# Shaping a nanobody against a Lolium exonuclease domain protein

The target, a 3'-5' exonuclease domain-containing protein from Lolium (possibly one domain of it): MEHLARNPAPLTQVYHLMAEGMSFKVMVALRARRVEKWIKCVKRDYLENAPIKCVGLDCEFTNPREGDQRAAILQLSAVSENLVFQICRADEVPQALKEFLQDGSIRFCGAAIGKDVEKLSPYDIHITSAYDLQ

The starting nanobody: EVQLVESGGGLVQAGGSLRLSCAASGSISRIYTSRWYRQAPGKQRELVASILSDGSTYYVDSVKGRFTISRDNAENTLYLQMNSLKPEDTAVYYCWDLIGTDGLRHYWGQGTQVTVSS

This is the structural model for those sequences.
């Protein structure tokens, strides 16, 4: 990480990261409205015109000693746009996110994605098109 | 090559029951999550029920208490027991499986018609 810039606003953090000469934007979100905005922008700017719609997906998980394990953090990546959604601490899980992840025309890709698919089910999130990168 | 084949659909009167089956065949190392979806005429395909690798189940509100999803892991067969059927349940029912073969991916069945008459 060569350069970090922060654009603070109440309840929202956006980071501009540099790695090996490439620029990445990371939105760290607790609020459903920020997730909705991220989805809308990514669909408009990267997915609508793509011949193959592909989004990277990864999760961090809650401690199994603290109850049934579920996703704690949901990470989504489209080109240089990244969302880090603290889903277990969020005010709510927006319907737009559920609809986005169940859209069969979008390929959700990740390493060992099987666990990610299952540990999102407690949030009523059911990924339709899942592909393992392994 | 993995194939999913649904069966058990048909015509039934309101209040009746049907049991759907979905047999998975081919080079299957493991089935993770299994689901039933349905598509009514003029509507988008919707999730009905899901069963996870640990046996946990999830249902859409409109079928809770009436439908039961289950799976026979020895036979790689998914079931949907549908009780107290309503005309609104009329749809093509599809199975969906998340299956490990030489990599993890999802598969769809071809569908089976369920028609509930009043």

The site spans a target helix carrying V117, E118 and S121, a loop around H126 and T128, and a strand from S129 to D132. The nanobody's binding loops CDR1 and CDR2 meet the helix, CDR1 and the framework touch the loop, and CDR3 reaches all three parts.

Numbering is sequential along each chain, not by an antibody scheme. Each design mutates the template, the best nanobody so far. All structures and mutation effects come from computational prediction, not measurement.

## Facing the helix and loop

What does Y58->E + L98->K do, when binder Y58 rests on target S121 and P122, and L98 on target V117?

Prediction: The pair is predicted to diminish binding greatly, leaving no reliable pose. Burying new charges may be costly, but neither mutation can be singled out.

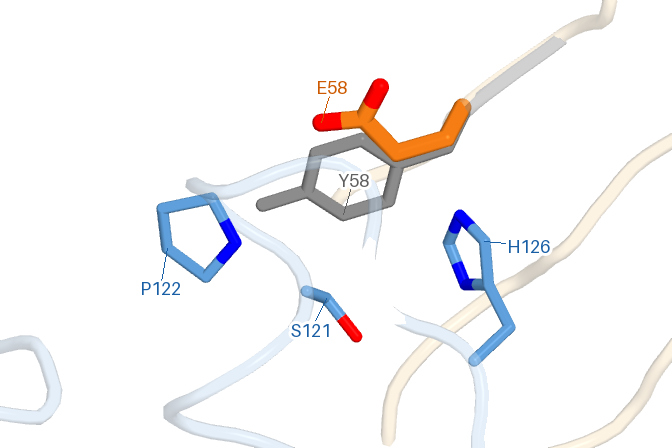
Y58->E laid onto the template's pose near target S121, P122 and H126, with the old side chain gray, the new orange and the target blue. In every panel, a dashed line is a polar contact in that particular model; the description keeps to bonds found in a majority of the models.

Binder R35 touches target H126 and hydrogen-bonds to the I127 backbone, while binder S53 bonds to target E118. What about R35->Y + S53->D?

Prediction: Modelled binding diminishes sharply, and the nanobody's placement becomes uncertain. Aspartate probably repels E118, and tyrosine may be unable to reproduce arginine's bond.

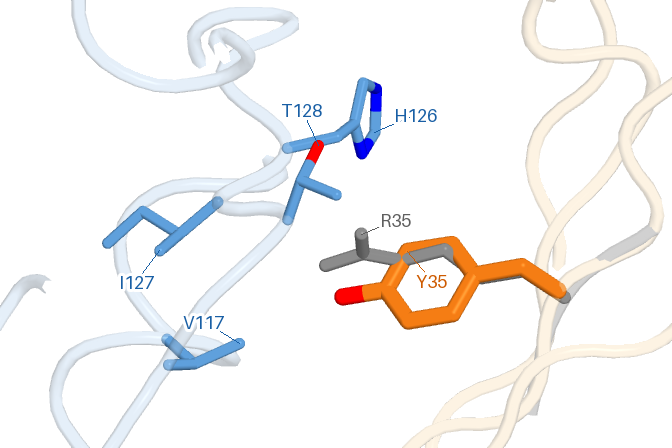
R35->Y laid onto the template's pose near target V117, H126, I127 and T128.

How does Y58->R + L98->M fare, replacing the ring on target S121 and P122 and the leucine on target V117?

Prediction: This design is predicted to diminish binding. R58 keeps both neighbors and bonds to the S121 backbone, while M98 touches V117 and also target A130. These added contacts do not explain the loss.

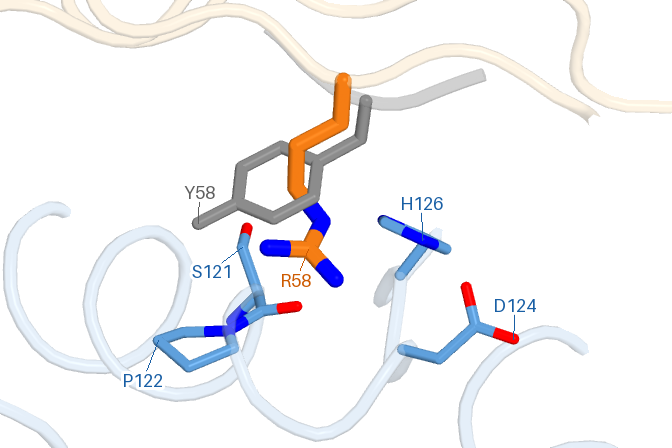
Y58->R beside target S121, P122, D124 and H126.

What if Y58->L alone replaces the ring against target S121 and P122?

Prediction: Expected binding is about the same, so the template keeps Y58. Leucine leans on target H126 instead, suggesting that an aromatic ring is not essential here.

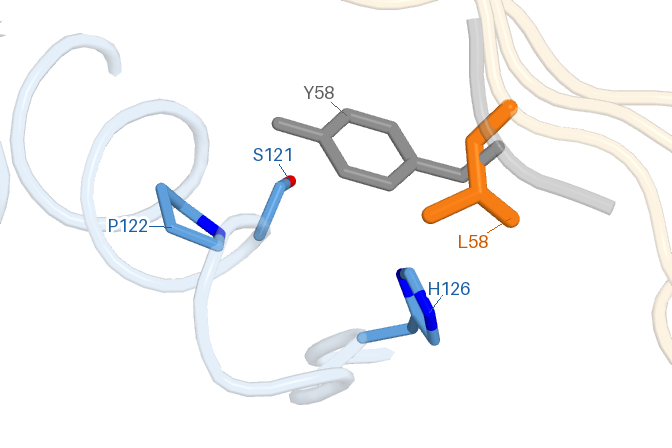
Y58->L with target S121, P122 and H126.

Binder S53 hydrogen-bonds to target E118 through both backbone and side chain. Does S53->T matter?

Prediction: Computed binding is essentially unchanged, and S53 stays. Threonine preserves those bonds and presses against E118, while the backbone of binder T33 gains a bond to it. The hydroxyl shared by serine and threonine may be what counts.

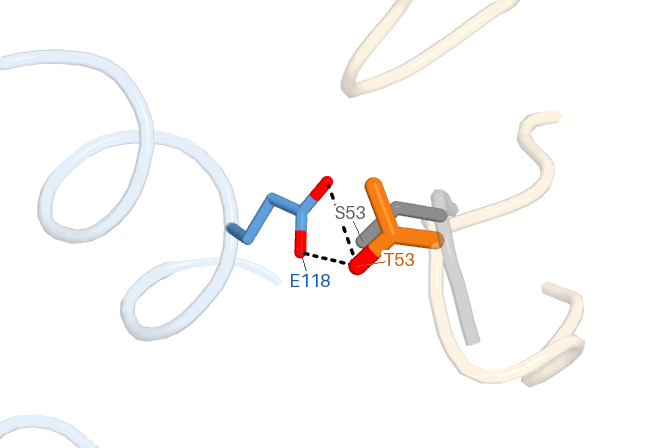
S53->T next to target E118.

What happens with L52->N, where leucine lies against target E118 and S121?

Prediction: The mutation is predicted to boost binding, and N52 enters the template. It still touches E118 and now hydrogen-bonds to S121, although binder T33 loses its bond to E118. An amide plausibly suits this polar helix face better than a hydrocarbon does.

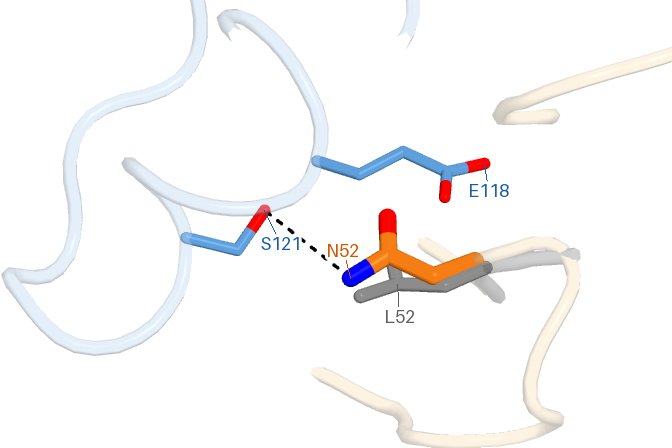
L52->N against target E118 and S121.

## CDR3 and the flanking loops

Binder G103 has no lasting contact with the target. What comes of G103->T?

Prediction: A boost in binding is predicted, and T103 is carried forward. It makes no steady contact either, so contacts leave the gain unexplained. Replacing flexible glycine might help hold CDR3 in shape.

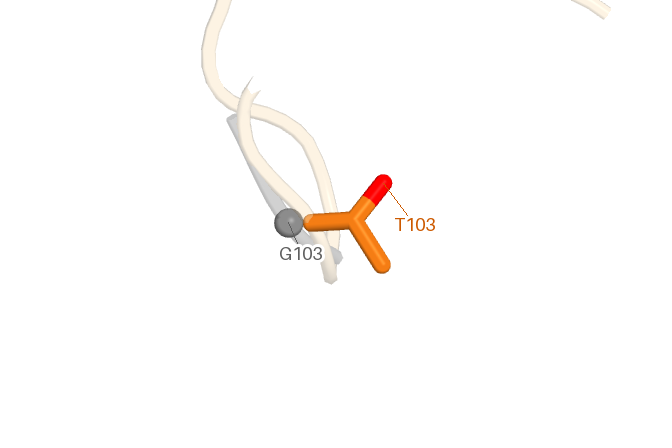
G103->T, with no target residue near enough to draw.

Binder W96 sits against target T128 and hydrogen-bonds to its backbone. How does W96->Y compare?

Prediction: Binding is predicted to diminish steeply, with no dependable pose. Tyrosine is also aromatic and can donate a hydrogen bond, but it probably cannot place its donor where tryptophan does.

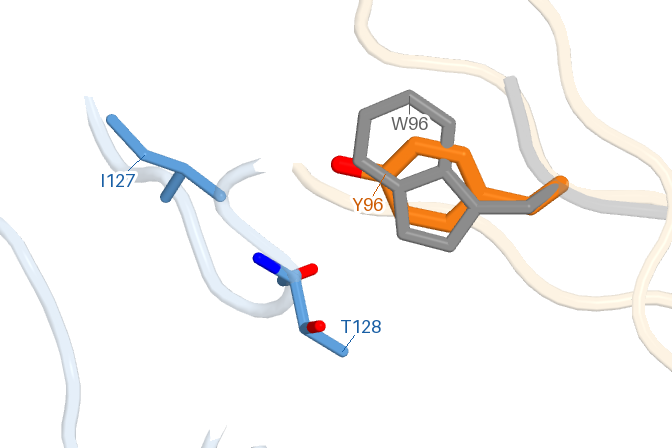
W96->Y laid onto the template's pose near target I127 and T128.

In this template, binder T33 only grazes target V117 and E118, while Y58 lies on target D124 and H126 and bonds to D124. What does T33->Q + Y58->N do?

Prediction: Together they greatly diminish predicted binding, and no convincing complex emerges. Glutamine may crowd the helix, or asparagine may fall short of the loop; the design cannot separate these effects.

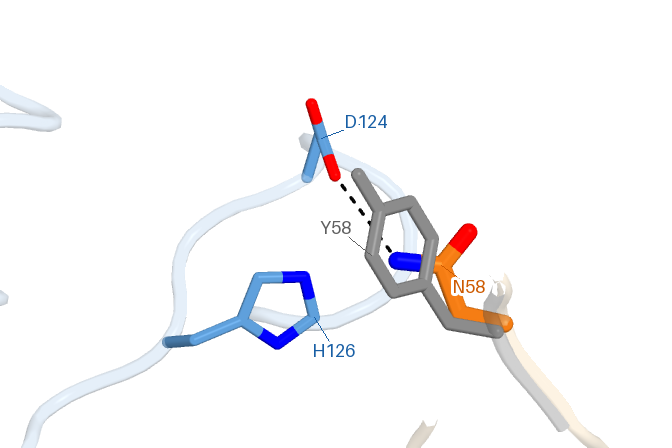
Y58->N near target D124 and H126.

## Between the helix and strand

Binder Y32 touches target G114 and E118. Binder L104 touches target I113 and D132, pairing backbones with the latter. What about Y32->L + L104->S?

Prediction: The combination is predicted to boost binding, and both mutations join the template. L32 retains the G114 contact, while S104 bonds to the G114 backbone and, through its own backbone, to D132. Binder T33 regains its E118 bond, and framework Y37 touches and bonds to target T128.

In exchange, binder W96 and R105 stop packing against target T128 and Y131, respectively, and binder H106 loses a backbone pairing with target A130. Smaller side chains may let the nanobody settle differently, though neither mutation earns the credit alone.

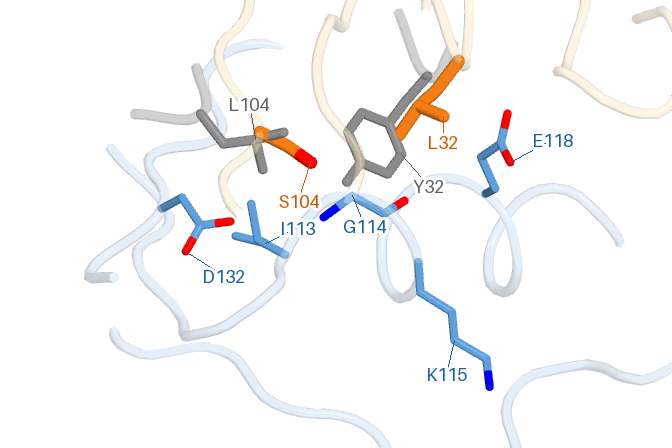
Y32->L + L104->S among target I113, G114, K115, E118 and D132.

Binder T33 now bonds to target E118 through backbone and side chain, and T103 touches target D132. What follows from T33->L + T103->G?

Prediction: Computed binding is much diminished, and the pose is unresolved. Leucine lacks a hydroxyl for E118, and glycine undoes an earlier gain, so both could contribute.

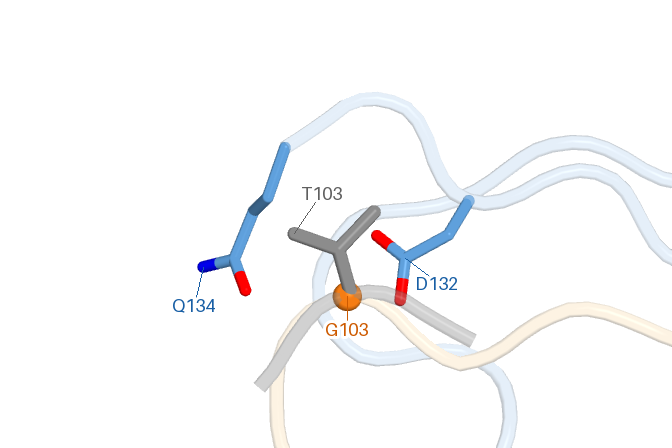
T103->G near target D132 and Q134.

What is the effect of L32->D, where leucine rests on target G114?

Prediction: It is predicted to diminish binding severely. D32 lies close to target E118, binder T33 loses its bonds to that glutamate, and binder Y37 loses its bond to target T128. Repulsion between the acids likely outweighs new backbone pairing between CDR3 and the strand.

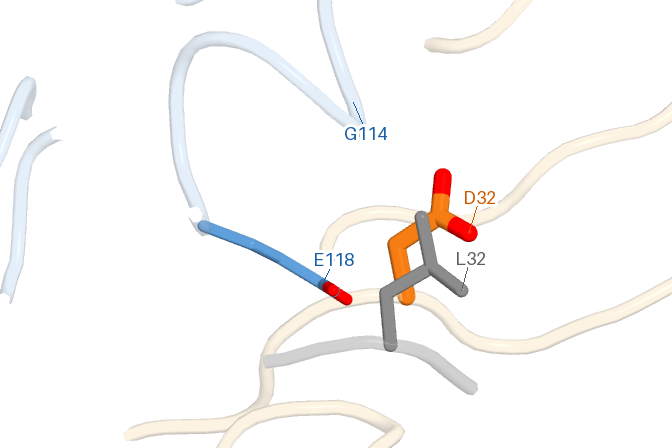
L32->D beside target G114 and E118.

## CDR3 along the strand

Binder H106 lies along target S129, A130 and Y131, bonding to the A130 backbone. Does H106->L make a difference?

Prediction: Modelled binding holds roughly level, and the template retains H106. Leucine merely brushes target T128, S129 and A130, suggesting that histidine's contacts contribute less than their extent implies.

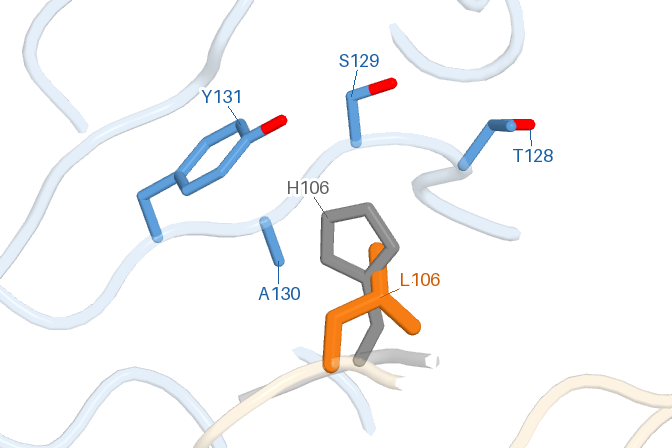
H106->L alongside target T128, S129, A130 and Y131.

Binder S104 links the target's G114 backbone and D132 through hydrogen bonds. How does S104->H fare?

Prediction: Expected binding diminishes greatly. Histidine touches and bonds to D132 but gives up G114. Binder L32 also leaves G114, while the T33 backbone and Y37 lose their bonds to target E118 and T128. Since leucine was tolerated earlier, the ring's shape or polarity may matter more than size alone.

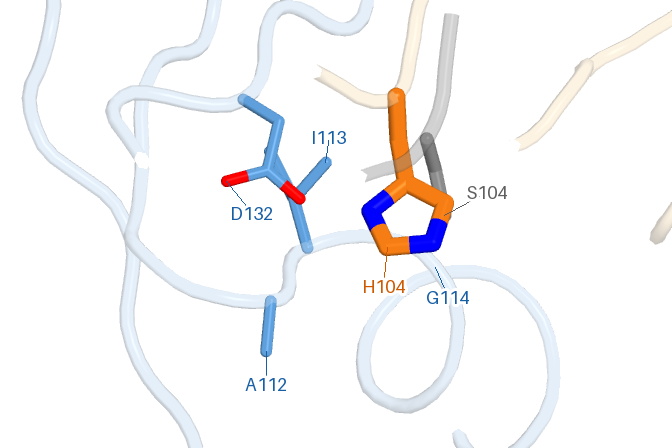
S104->H among target A112, I113, G114 and D132.

Binder L98 nestles against target G114 and V117. What does L98->F do?

Prediction: Strongly diminished binding is predicted. Phenylalanine touches target I113, G114 and A130 but leaves V117. Although CDR3 gains contacts elsewhere, binder Y37 parts from target T128, and the T33 backbone loses its E118 bond. The larger ring probably shifts the nanobody's seating.

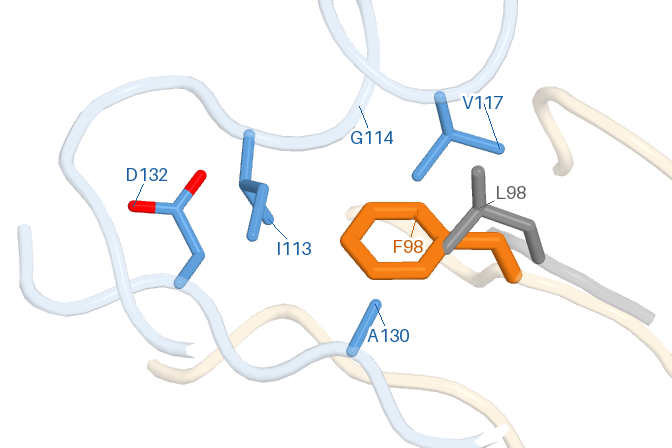
L98->F among target I113, G114, V117, A130 and D132.

## The whole interface

The best design carries Y32->L + L52->N + G103->T + L104->S, which together are predicted to boost binding greatly over the start, with a confidently modelled interface.

Its sequence: EVQLVESGGGLVQAGGSLRLSCAASGSISRILTSRWYRQAPGKQRELVASINSDGSTYYVDSVKGRFTISRDNAENTLYLQMNSLKPEDTAVYYCWDLIGTDTSRHYWGQGTQVTVSS

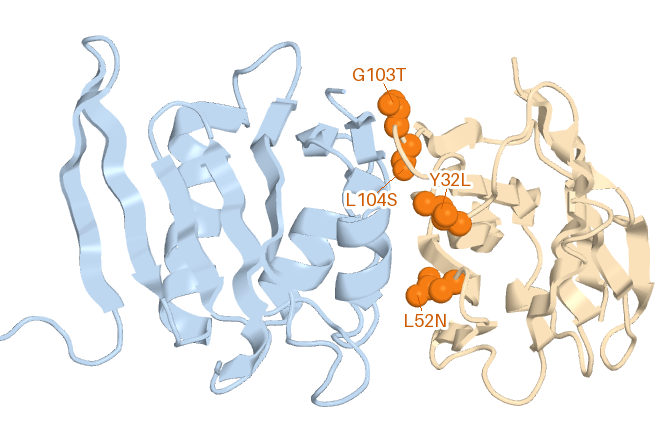
The final complex, with the target pale blue, the binder pale orange and side chains that differ from the start as orange spheres.

What does this target want from a binder?

At the helix, the predictions favor compact, uncharged hydrogen-bonding partners: binder T33 and serine or threonine at 53 for target E118, and N52 for target S121. Leucines at binder 32 and 98 cover target G114 and V117.

At the loop, they favor keeping binder W96 against target T128 and probably R35 against the I127 backbone. Near target D132, they favor binder T103 and S104, the latter introduced only alongside L32. Binder positions 58 and 106 both tolerate leucine.

The predictions argue against an acid near target E118 and against tyrosine at binder 96, phenylalanine at 98 or histidine at 104. Larger residues at 33 and charges at 58 or 98 also look unfavorable, though only paired mutations support this. Extra local contacts appear to be worth little if they unseat the nanobody from E118 and T128.